Researcher: Our target is a nucleotidyltransferase domain-containing protein from a bacterial candidate phylum, the kind of domain that typically transfers a nucleotide onto another molecule. The starting binder is a 115-residue nanobody, and both chains are numbered sequentially as shown.
Target sequence: MRTKITKDDGIRIAKELKKLFVKRGYPIKELRIFGSVSRDDTNPQSDIDIAVLCSPFLKTKHDENTQFLLDSKEVDLRIQTICLHPEDLDNKYFGLAQEIKKNGIKI
Starting binder: EVQLVESGGGLVQTGDSLRLSCAASGSDISDYIMAWFRQAPGKQRELVARVFPGGSTYYADFAKVRFTISRDTAKQTVYLQMSSLRPEDTAVYYCAVDKPPYRYWGQGTQVTVSS

Structure prediction before any mutation:
């Protein structure tokens, strides 16, 4: 049975994920929690939305994100990642990236 | 679908060198992240080295100076060249390929380094 995930739970889990990603050699710059966990507004079906800011290491952000999702299963199955590169945070036409920049919880 | 077979392990002395091989079948390894992990008795499996599709590499701190990962795509084989071996390097060494959403593992090869 799923319990409601709190903002504090999300922060703890994201810190664990960051440690794993660093240990696995990914070129991580920063992680941020966004979405319902960052607002402390979850239900039992909520995902833990984590933006992963990294330097490029595969052909596409899609491939990079798929890799992050693979490793994230070792931490918590509710994690959903979005891969961002540094220039995405400066792209004012990328609405989700701007939301993450403005309101995301830096880990 | 992907199968990995490690070889090259054995009993060696402190200071020796050893080359591990990982033969892959079922996929073209040039497309995926390949890695070596190791697991000593009573410890968690830990990353030793990775090679990325573009050829860049990453090493755990303990491996940076003494170990080299490489890939031969013609032979579909990944290598771990280990130098200046120490008793602390004693472990089962596992080859892994990341073919998302899965990671595939070999059965491992034992490396034992005596004093």
């Amino acid at each position: 049975m799923r319990t409601k995930i709190t903002k504090d739970d999300g922060i703890r889990i994201a810190k664990e994920l960051k440690k794993l990603f660093v240990k696995r050699g990914y070129p991580i710059k920063e992680l941020r929690i966004f979405g319902s966990v960052s607002r402390d507004d979850t239900n039992p079906q909520s995902d833990i939305d984590i933006a992963v800011l990294c330097s490029p290491f595969l052909k596409t952000k899609h491939d990079e994100n798929t890799q992050f999702l693979l490793d994230s299963k070792e931490v918590d199955l509710r994690i959903q990642t979005i891969c961002l590169h540094p220039e995405d945070l400066d792209n004012k036409y990328f609405g989700l990236a701007q939301e993450i920049k403005k309101n995301g919880i830096k880990i | 679908e992907v199968q990995l077979v490690e070889s090259g392990g054995g009993l060696v002395q402190t200071g020796d060198s050893l080359r591990l091989s990982c033969a892959a079948s079922g996929s073209d390894i040039s497309d995926y992240i390949m890695a070596w992990f190791r697991q000593a008795p009573g410890k968690q499996r830990e990353l030793v080295a990775r090679v990325f599709p573009g050829g860049s590499t990453y090493y755990a701190d303990f491996a940076k100076v003494r170990f080299t990962i490489s890939r031969d795509t013609a032979k579909q084989t990944v290598y771990l060249q280990m130098s200046s071996l120490r008793p602390e390097d004693t472990a089962v060494y596992y080859c892994a390929v990341d073919k998302p959403p899965y990671r595939y593992w070999g059965q491992g090869t034992q490396v034992t380094v005596s004093s």
Where on the target does the binder sit, and how far can we trust what we say about it?

Modeller: It sits on a patch formed by two helical stretches, V22 to R24 and T66 to E74, plus loop residues G25, Y26, F57 and L58. The patch mixes charged residues with greasy ones. On the binder, I33 and D98 meet target Q67, and D98 also reaches L70. R50 and R103 both form salt bridges with target D71, and R103 pairs with E74 too. Y58 lies against R24 and G25, F52 against F57, P53 against L58 and P100 against T66. Structures and binding outcomes alike are computed here; none has been measured.

Researcher: First step, a double swap on the starting binder: F52K with Y58S. Does it render the binder less effective at binding the target?

Modeller: Yes, much less effective, by prediction, so the starting binder stays the running best. F52 rests on target F57, and Y58 covers R24 and G25. The model can't place either new side chain reliably. Both swaps remove an aromatic ring, which probably costs contact area, but the pair can't tell us which loss matters more.

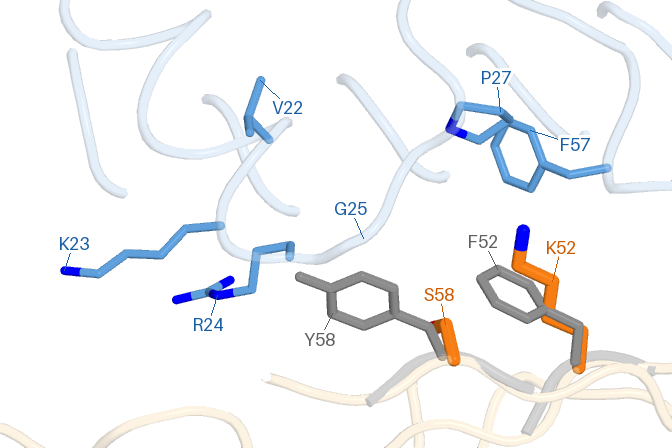
F52K and Y58S, with old side chains gray, new ones orange and target V22, K23, R24, G25, P27 and F57 blue; the variant is laid onto the earlier design's pose. Each close-up shows one of several predicted models, with close polar atoms joined by dashes; the text goes by what most predictions agree on, which may be fewer bonds.

Researcher: Next, D98S in CDR3. Is that variant worth pursuing for binding?

Modeller: No, it is predicted to bind worse, and D98 stays. In the running best, D98 hydrogen-bonds to target Q67 and lies against Q67 and L70. Serine is shorter and uncharged, so it probably can't replace those contacts, though its own placement is uncertain.

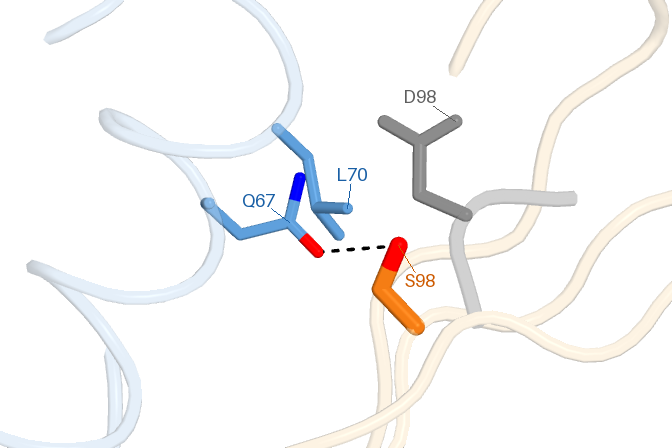
D98S beside target Q67 and L70.

Researcher: Same position, opposite charge: D98K. Does binding survive the swap intact?

Modeller: No, it weakens a great deal in the predictions, and the swap is not kept. The acid that bonds to target Q67 becomes a longer, positively charged chain, with no dependable pose. The likeliest reason is the loss of the acidic group.

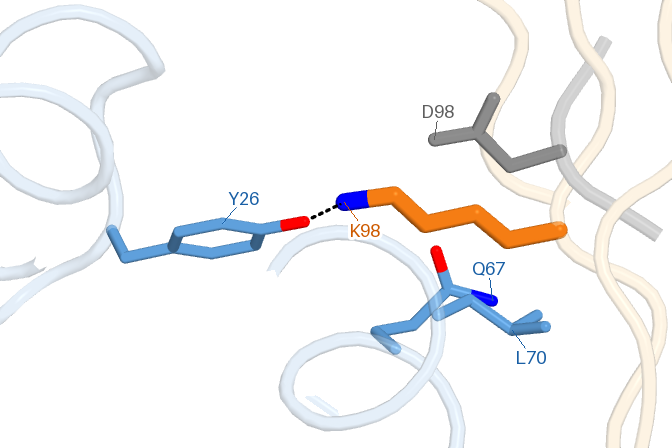
D98K beside target Y26, Q67 and L70.

Researcher: Now P101V, a little further along CDR3. Is this variant worse at binding the target than the running best?

Modeller: Yes, it is predicted to be worse, so P101 remains. The contacts say little about why: P101 only grazes target L70 and K73, and V101 has no reliable placement. Proline stiffens a backbone, so the swap may loosen the loop, but that is a guess.

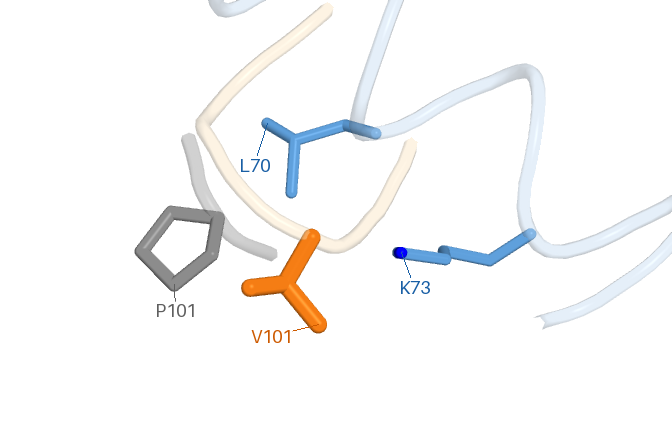
P101V near target L70 and K73.

Researcher: I'm tempted to drop R50F from the panel. Would that mean missing a better binder?

Modeller: No, it is predicted to bind about the same, and R50 is kept. The route there is odd, though. R50 bonds to the backbone of target R24 and to Y26, and pairs with D71. F50 has none of that: the modelled binder shifts to a different pose, where F50 rests on target R12. The similar result therefore doesn't show that phenylalanine suits the original site.

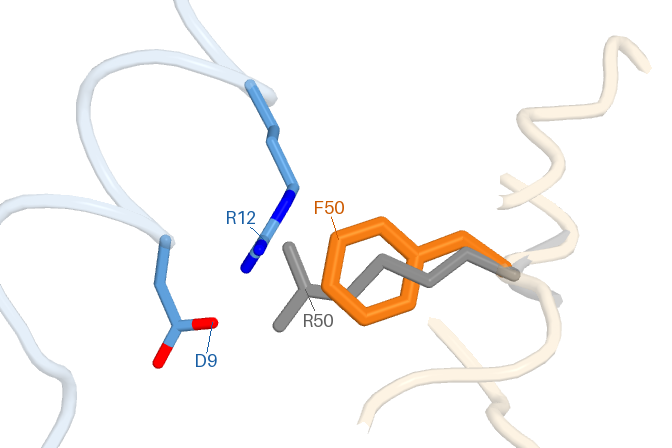
R50F near target D9 and R12, with the old binder laid onto the new pose.

Researcher: Another double swap: I33S with P100R. Does it render the binder less effective at binding the target?

Modeller: Yes, far less effective, by prediction, and neither swap is carried forward. I33 rests on target Q67 and P100 on T66. Serine gives up most of isoleucine's greasy surface, while arginine puts a long charged chain where a compact proline was. Either could hurt; the pair doesn't separate them, and neither new side chain is placed with confidence.

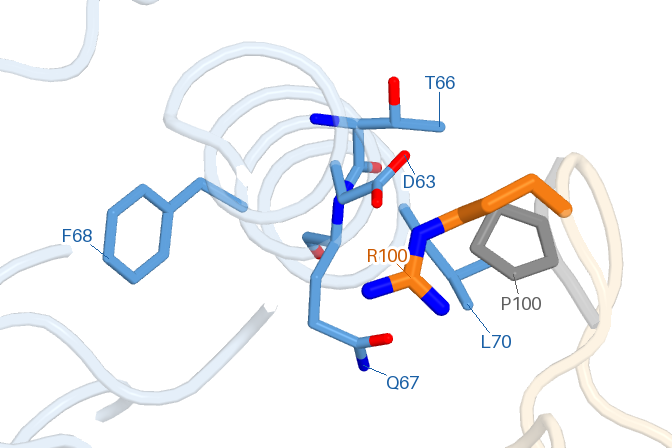
P100R near target D63, T66, Q67, F68 and L70, with the variant laid onto the earlier design's pose.

Researcher: Back to 98 with D98T. Is that variant worth pursuing for binding?

Modeller: No, it is predicted to bind worse, so D98 holds. Threonine can hydrogen-bond, but it lacks the acid's charge, and the model doesn't settle on a position for it. As with D98S, a small polar group seems a poor stand-in for the carboxylate facing target Q67.

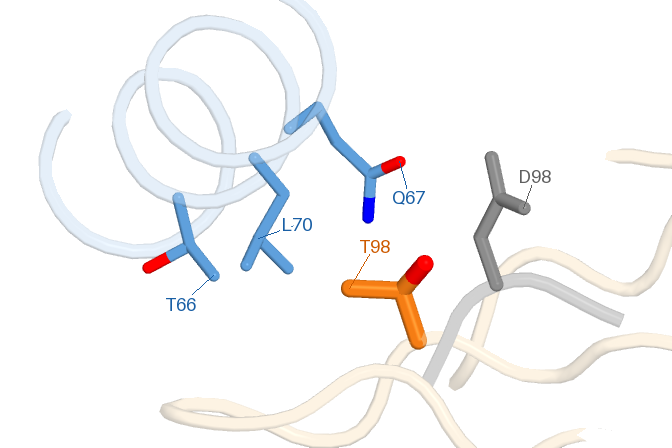
D98T beside target T66, Q67 and L70.

Researcher: Then Y58L in CDR2. Does binding survive it intact?

Modeller: No, it weakens in the predictions, and Y58 stays. The tyrosine ring lies against target R24 and G25. Leucine is greasy but not aromatic, so it probably loses the broad, flat contact a ring can offer. Its exact pose is unclear.

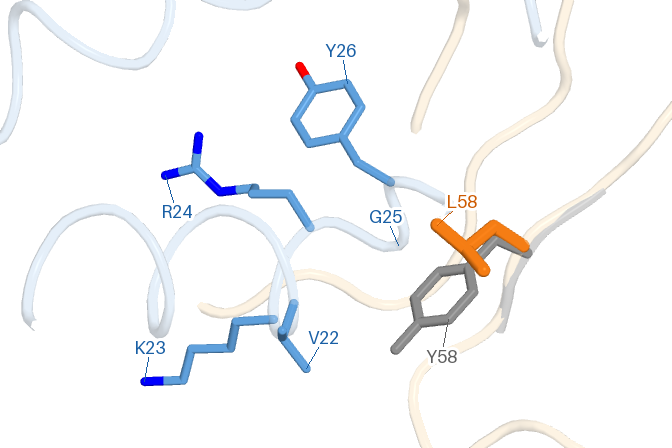
Y58L near target V22, K23, R24, G25 and Y26, with the variant laid onto the earlier design's pose.

Researcher: I33Q, on its own this time. Is it worse at binding the target than the running best?

Modeller: Yes, much worse, by prediction, so I33 is retained. I33 sits against target Q67. Glutamine is about as long but polar, which suggests this spot favors a greasy side chain. The new residue can't be placed with any certainty.

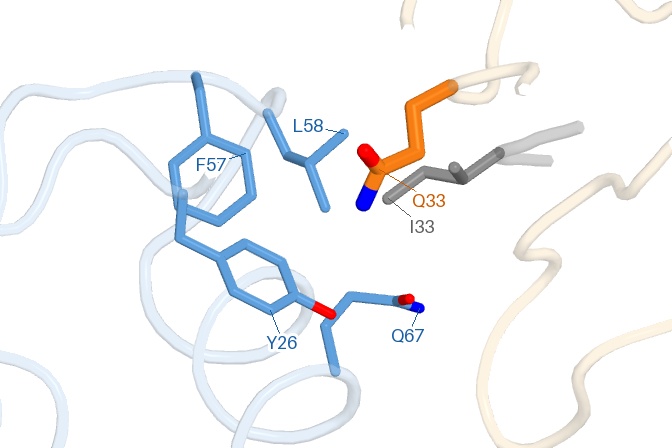
I33Q near target Y26, F57, L58 and Q67.

Researcher: I'm tempted to drop R50K from the panel. Would that mean missing a better binder?

Modeller: Yes, keep it; it is predicted to bind better, and K50 joins the running best. K50 holds the hydrogen bond to the backbone of target R24 but gives up those to Y26 and the salt bridge with D71. Binder R103 still pairs with D71 and now also touches L70. R50 had its positive charge close to that of target R24, and easing that repulsion may help, though the contact list alone would not have predicted a gain.

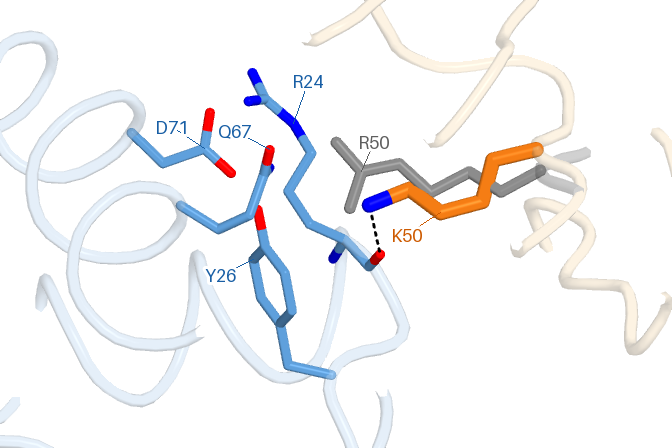
R50K near target R24, Y26, Q67 and D71.

Researcher: From that new running best, I33S with K50R, which puts the arginine back. Does this render the binder less effective at binding the target?

Modeller: Yes, far less effective, by prediction, and both swaps are rejected. I33 loses its greasy contact with target Q67, and K50 its place beside R24. The loss of isoleucine's greasy surface is a likely contributor, but the two changes came together and neither new pose is dependable.

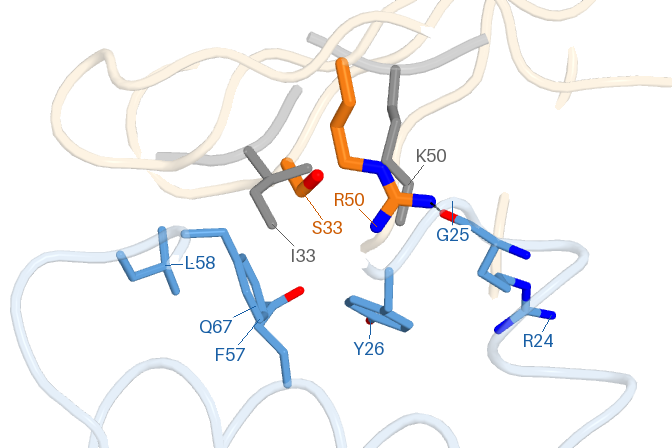
I33S and K50R near target R24, G25, Y26, F57, L58 and Q67.

Researcher: R103L, in CDR3. Is that variant worth pursuing for binding?

Modeller: No, it is predicted to bind much worse, so R103 stays. R103 forms salt bridges with target D71 and E74 and touches L70. Leucine has no charge to offer two acids, which probably explains the drop, even though its own pose is unresolved.

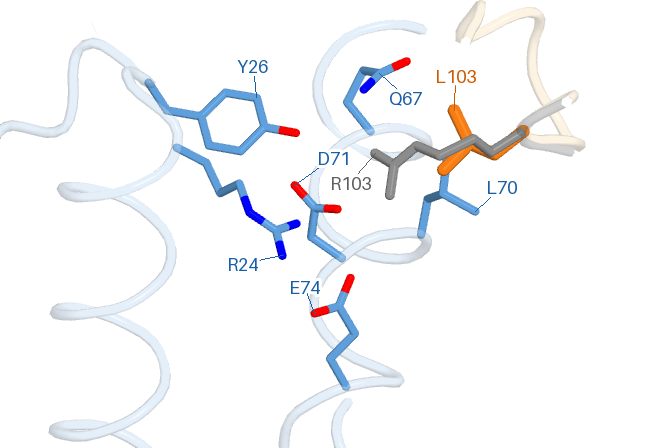
R103L near target R24, Y26, Q67, L70, D71 and E74, with the variant laid onto the earlier design's pose.

Researcher: Y58F removes only a hydroxyl. Does binding survive it intact?

Modeller: Yes, and it improves in the predictions; F58 is carried forward. In the running best, Y58 hydrogen-bonds to the backbone of target V22 and lies against R24 and G25. F58 loses that bond but keeps the ring contacts. Perhaps the hydroxyl costs more to strip of water than its bond returns.

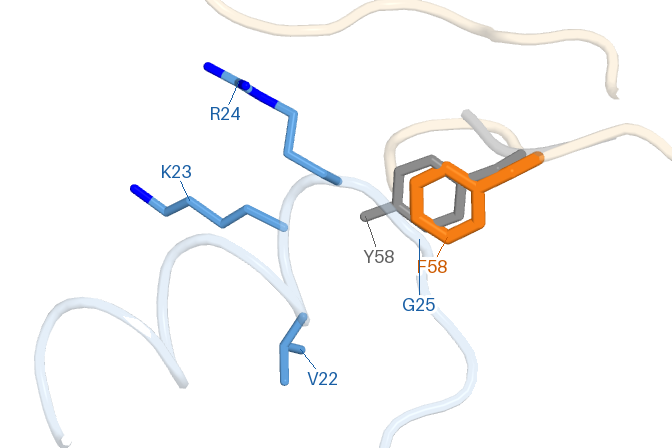
Y58F near target V22, K23, R24 and G25.

Researcher: Two leucines at once: I33L with K50L. Is this variant worse at binding the target than the running best?

Modeller: Yes, much worse, by prediction, and I33 and K50 both stay. I33L is a mild change of shape, whereas K50L removes the charged group that bonds to the backbone of target R24. That makes K50L the natural suspect, but the pair can't prove it, and neither leucine is placed reliably.

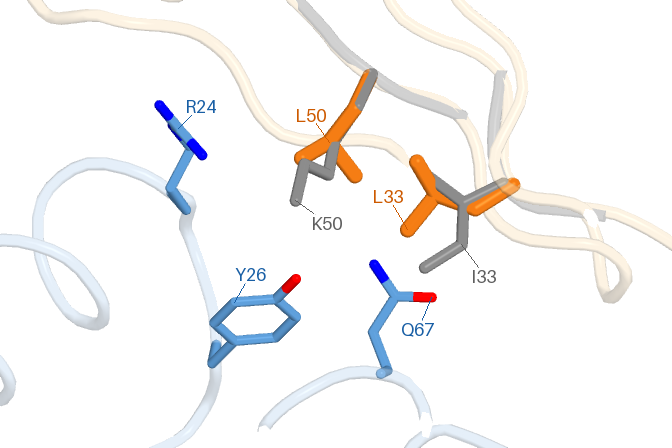
I33L and K50L near target R24, Y26 and Q67, with the variant laid onto the earlier design's pose.

Researcher: I'm tempted to drop D98W from the panel. Would that mean missing a better binder?

Modeller: No, drop it; binding is predicted to decline sharply. Tryptophan replaces a small acid with a large aromatic, losing the charged group that bonds to target Q67 and probably crowding the spot. Where it would settle is uncertain.

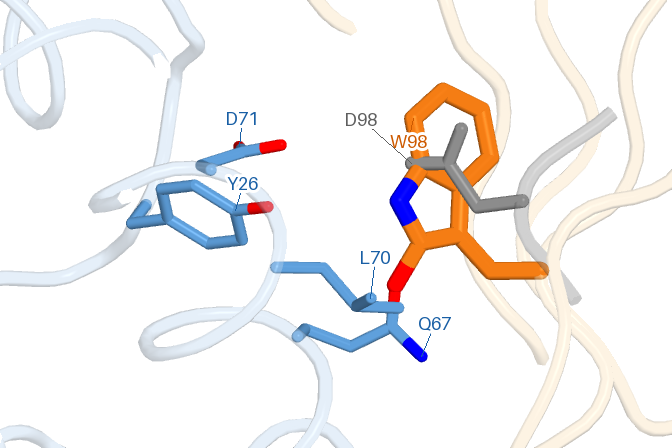
D98W near target Y26, Q67, L70 and D71.

Researcher: D98S again, now with K50 and F58 in place. Does it render the binder less effective at binding the target?

Modeller: Yes, far less effective, by prediction, a larger drop than the same swap showed on the starting binder. D98 stays. Here S98 has only a slight contact with target Q67, without the hydrogen bond, and the contact with L70 is gone. Serine is probably too short to do the acid's job.

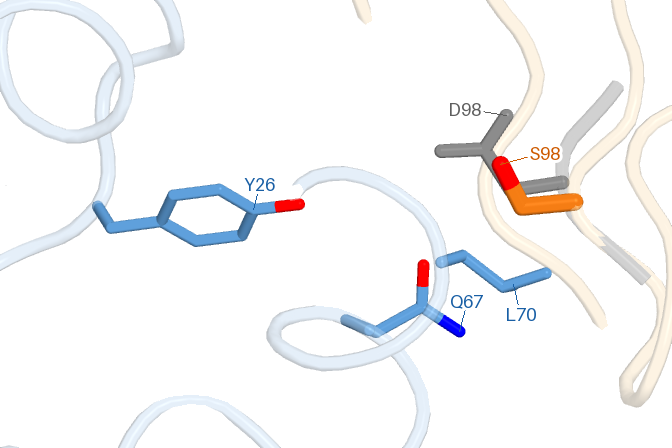
D98S in the updated binder, near target Y26, Q67 and L70.

Researcher: Now a pair: D28T in CDR1 with G54S in CDR2. Is that variant worth pursuing for binding?

Modeller: Yes, it is predicted to bind better, and both swaps are carried forward. The contacts don't explain it: neither position has a steady target contact before or after. The gain belongs to the pair, with no way to divide it.

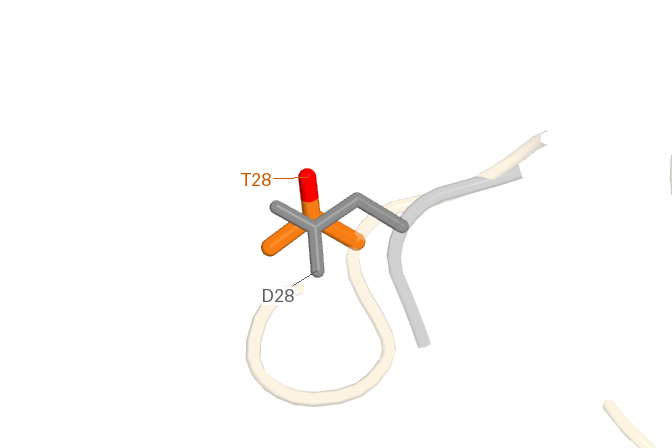
D28T in CDR1, with no target residue close enough to be drawn.

Researcher: So which design is the overall best?

Modeller: This one, the starting binder plus D28T, R50K, G54S and Y58F, predicted to bind far better than the start.
Final binder: EVQLVESGGGLVQTGDSLRLSCAASGSTISDYIMAWFRQAPGKQRELVAKVFPSGSTFYADFAKVRFTISRDTAKQTVYLQMSSLRPEDTAVYYCAVDKPPYRYWGQGTQVTVSS

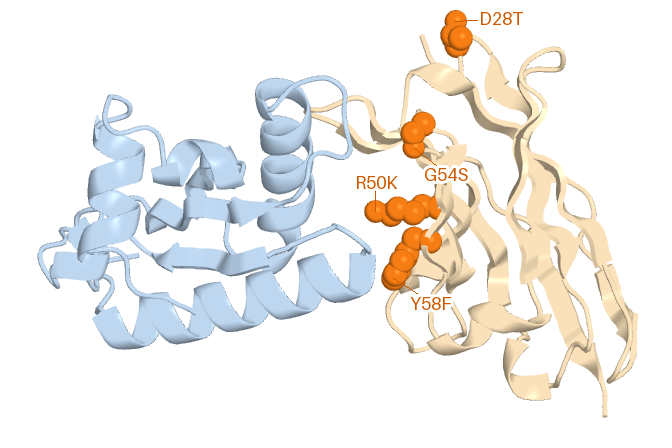
The whole final complex, target pale blue and binder pale orange, with the side chains that differ from the start as orange spheres.

Researcher: What does this target want from a binder?

Modeller: The predictions favor an acid at 98, facing target Q67 and L70: serine, threonine, lysine and tryptophan all lose there. They favor arginine at 103, opposite target D71 and E74, where leucine fails badly. At 58 they favor an aromatic ring against R24 and G25, with phenylalanine ahead of tyrosine and leucine behind both.

At 50, lysine beside R24 does better than arginine; phenylalanine only matches arginine by moving the binder, and leucine was tried only alongside I33L. At 33, keep isoleucine against Q67: glutamine alone is much worse, while serine and leucine failed only in pairs. Keep P101 too, though its role is less clear.

F52 on F57 and P100 on T66 look useful, but each was changed only alongside another residue. P53 on L58, and framework F37 and L47 on R24, were never varied. Above all, avoid trading away the acid at 98 or the positive charge at 103, and don't put a polar chain at 33. The D28T and G54S pair is a reminder that some predicted gains come from outside the visible contacts.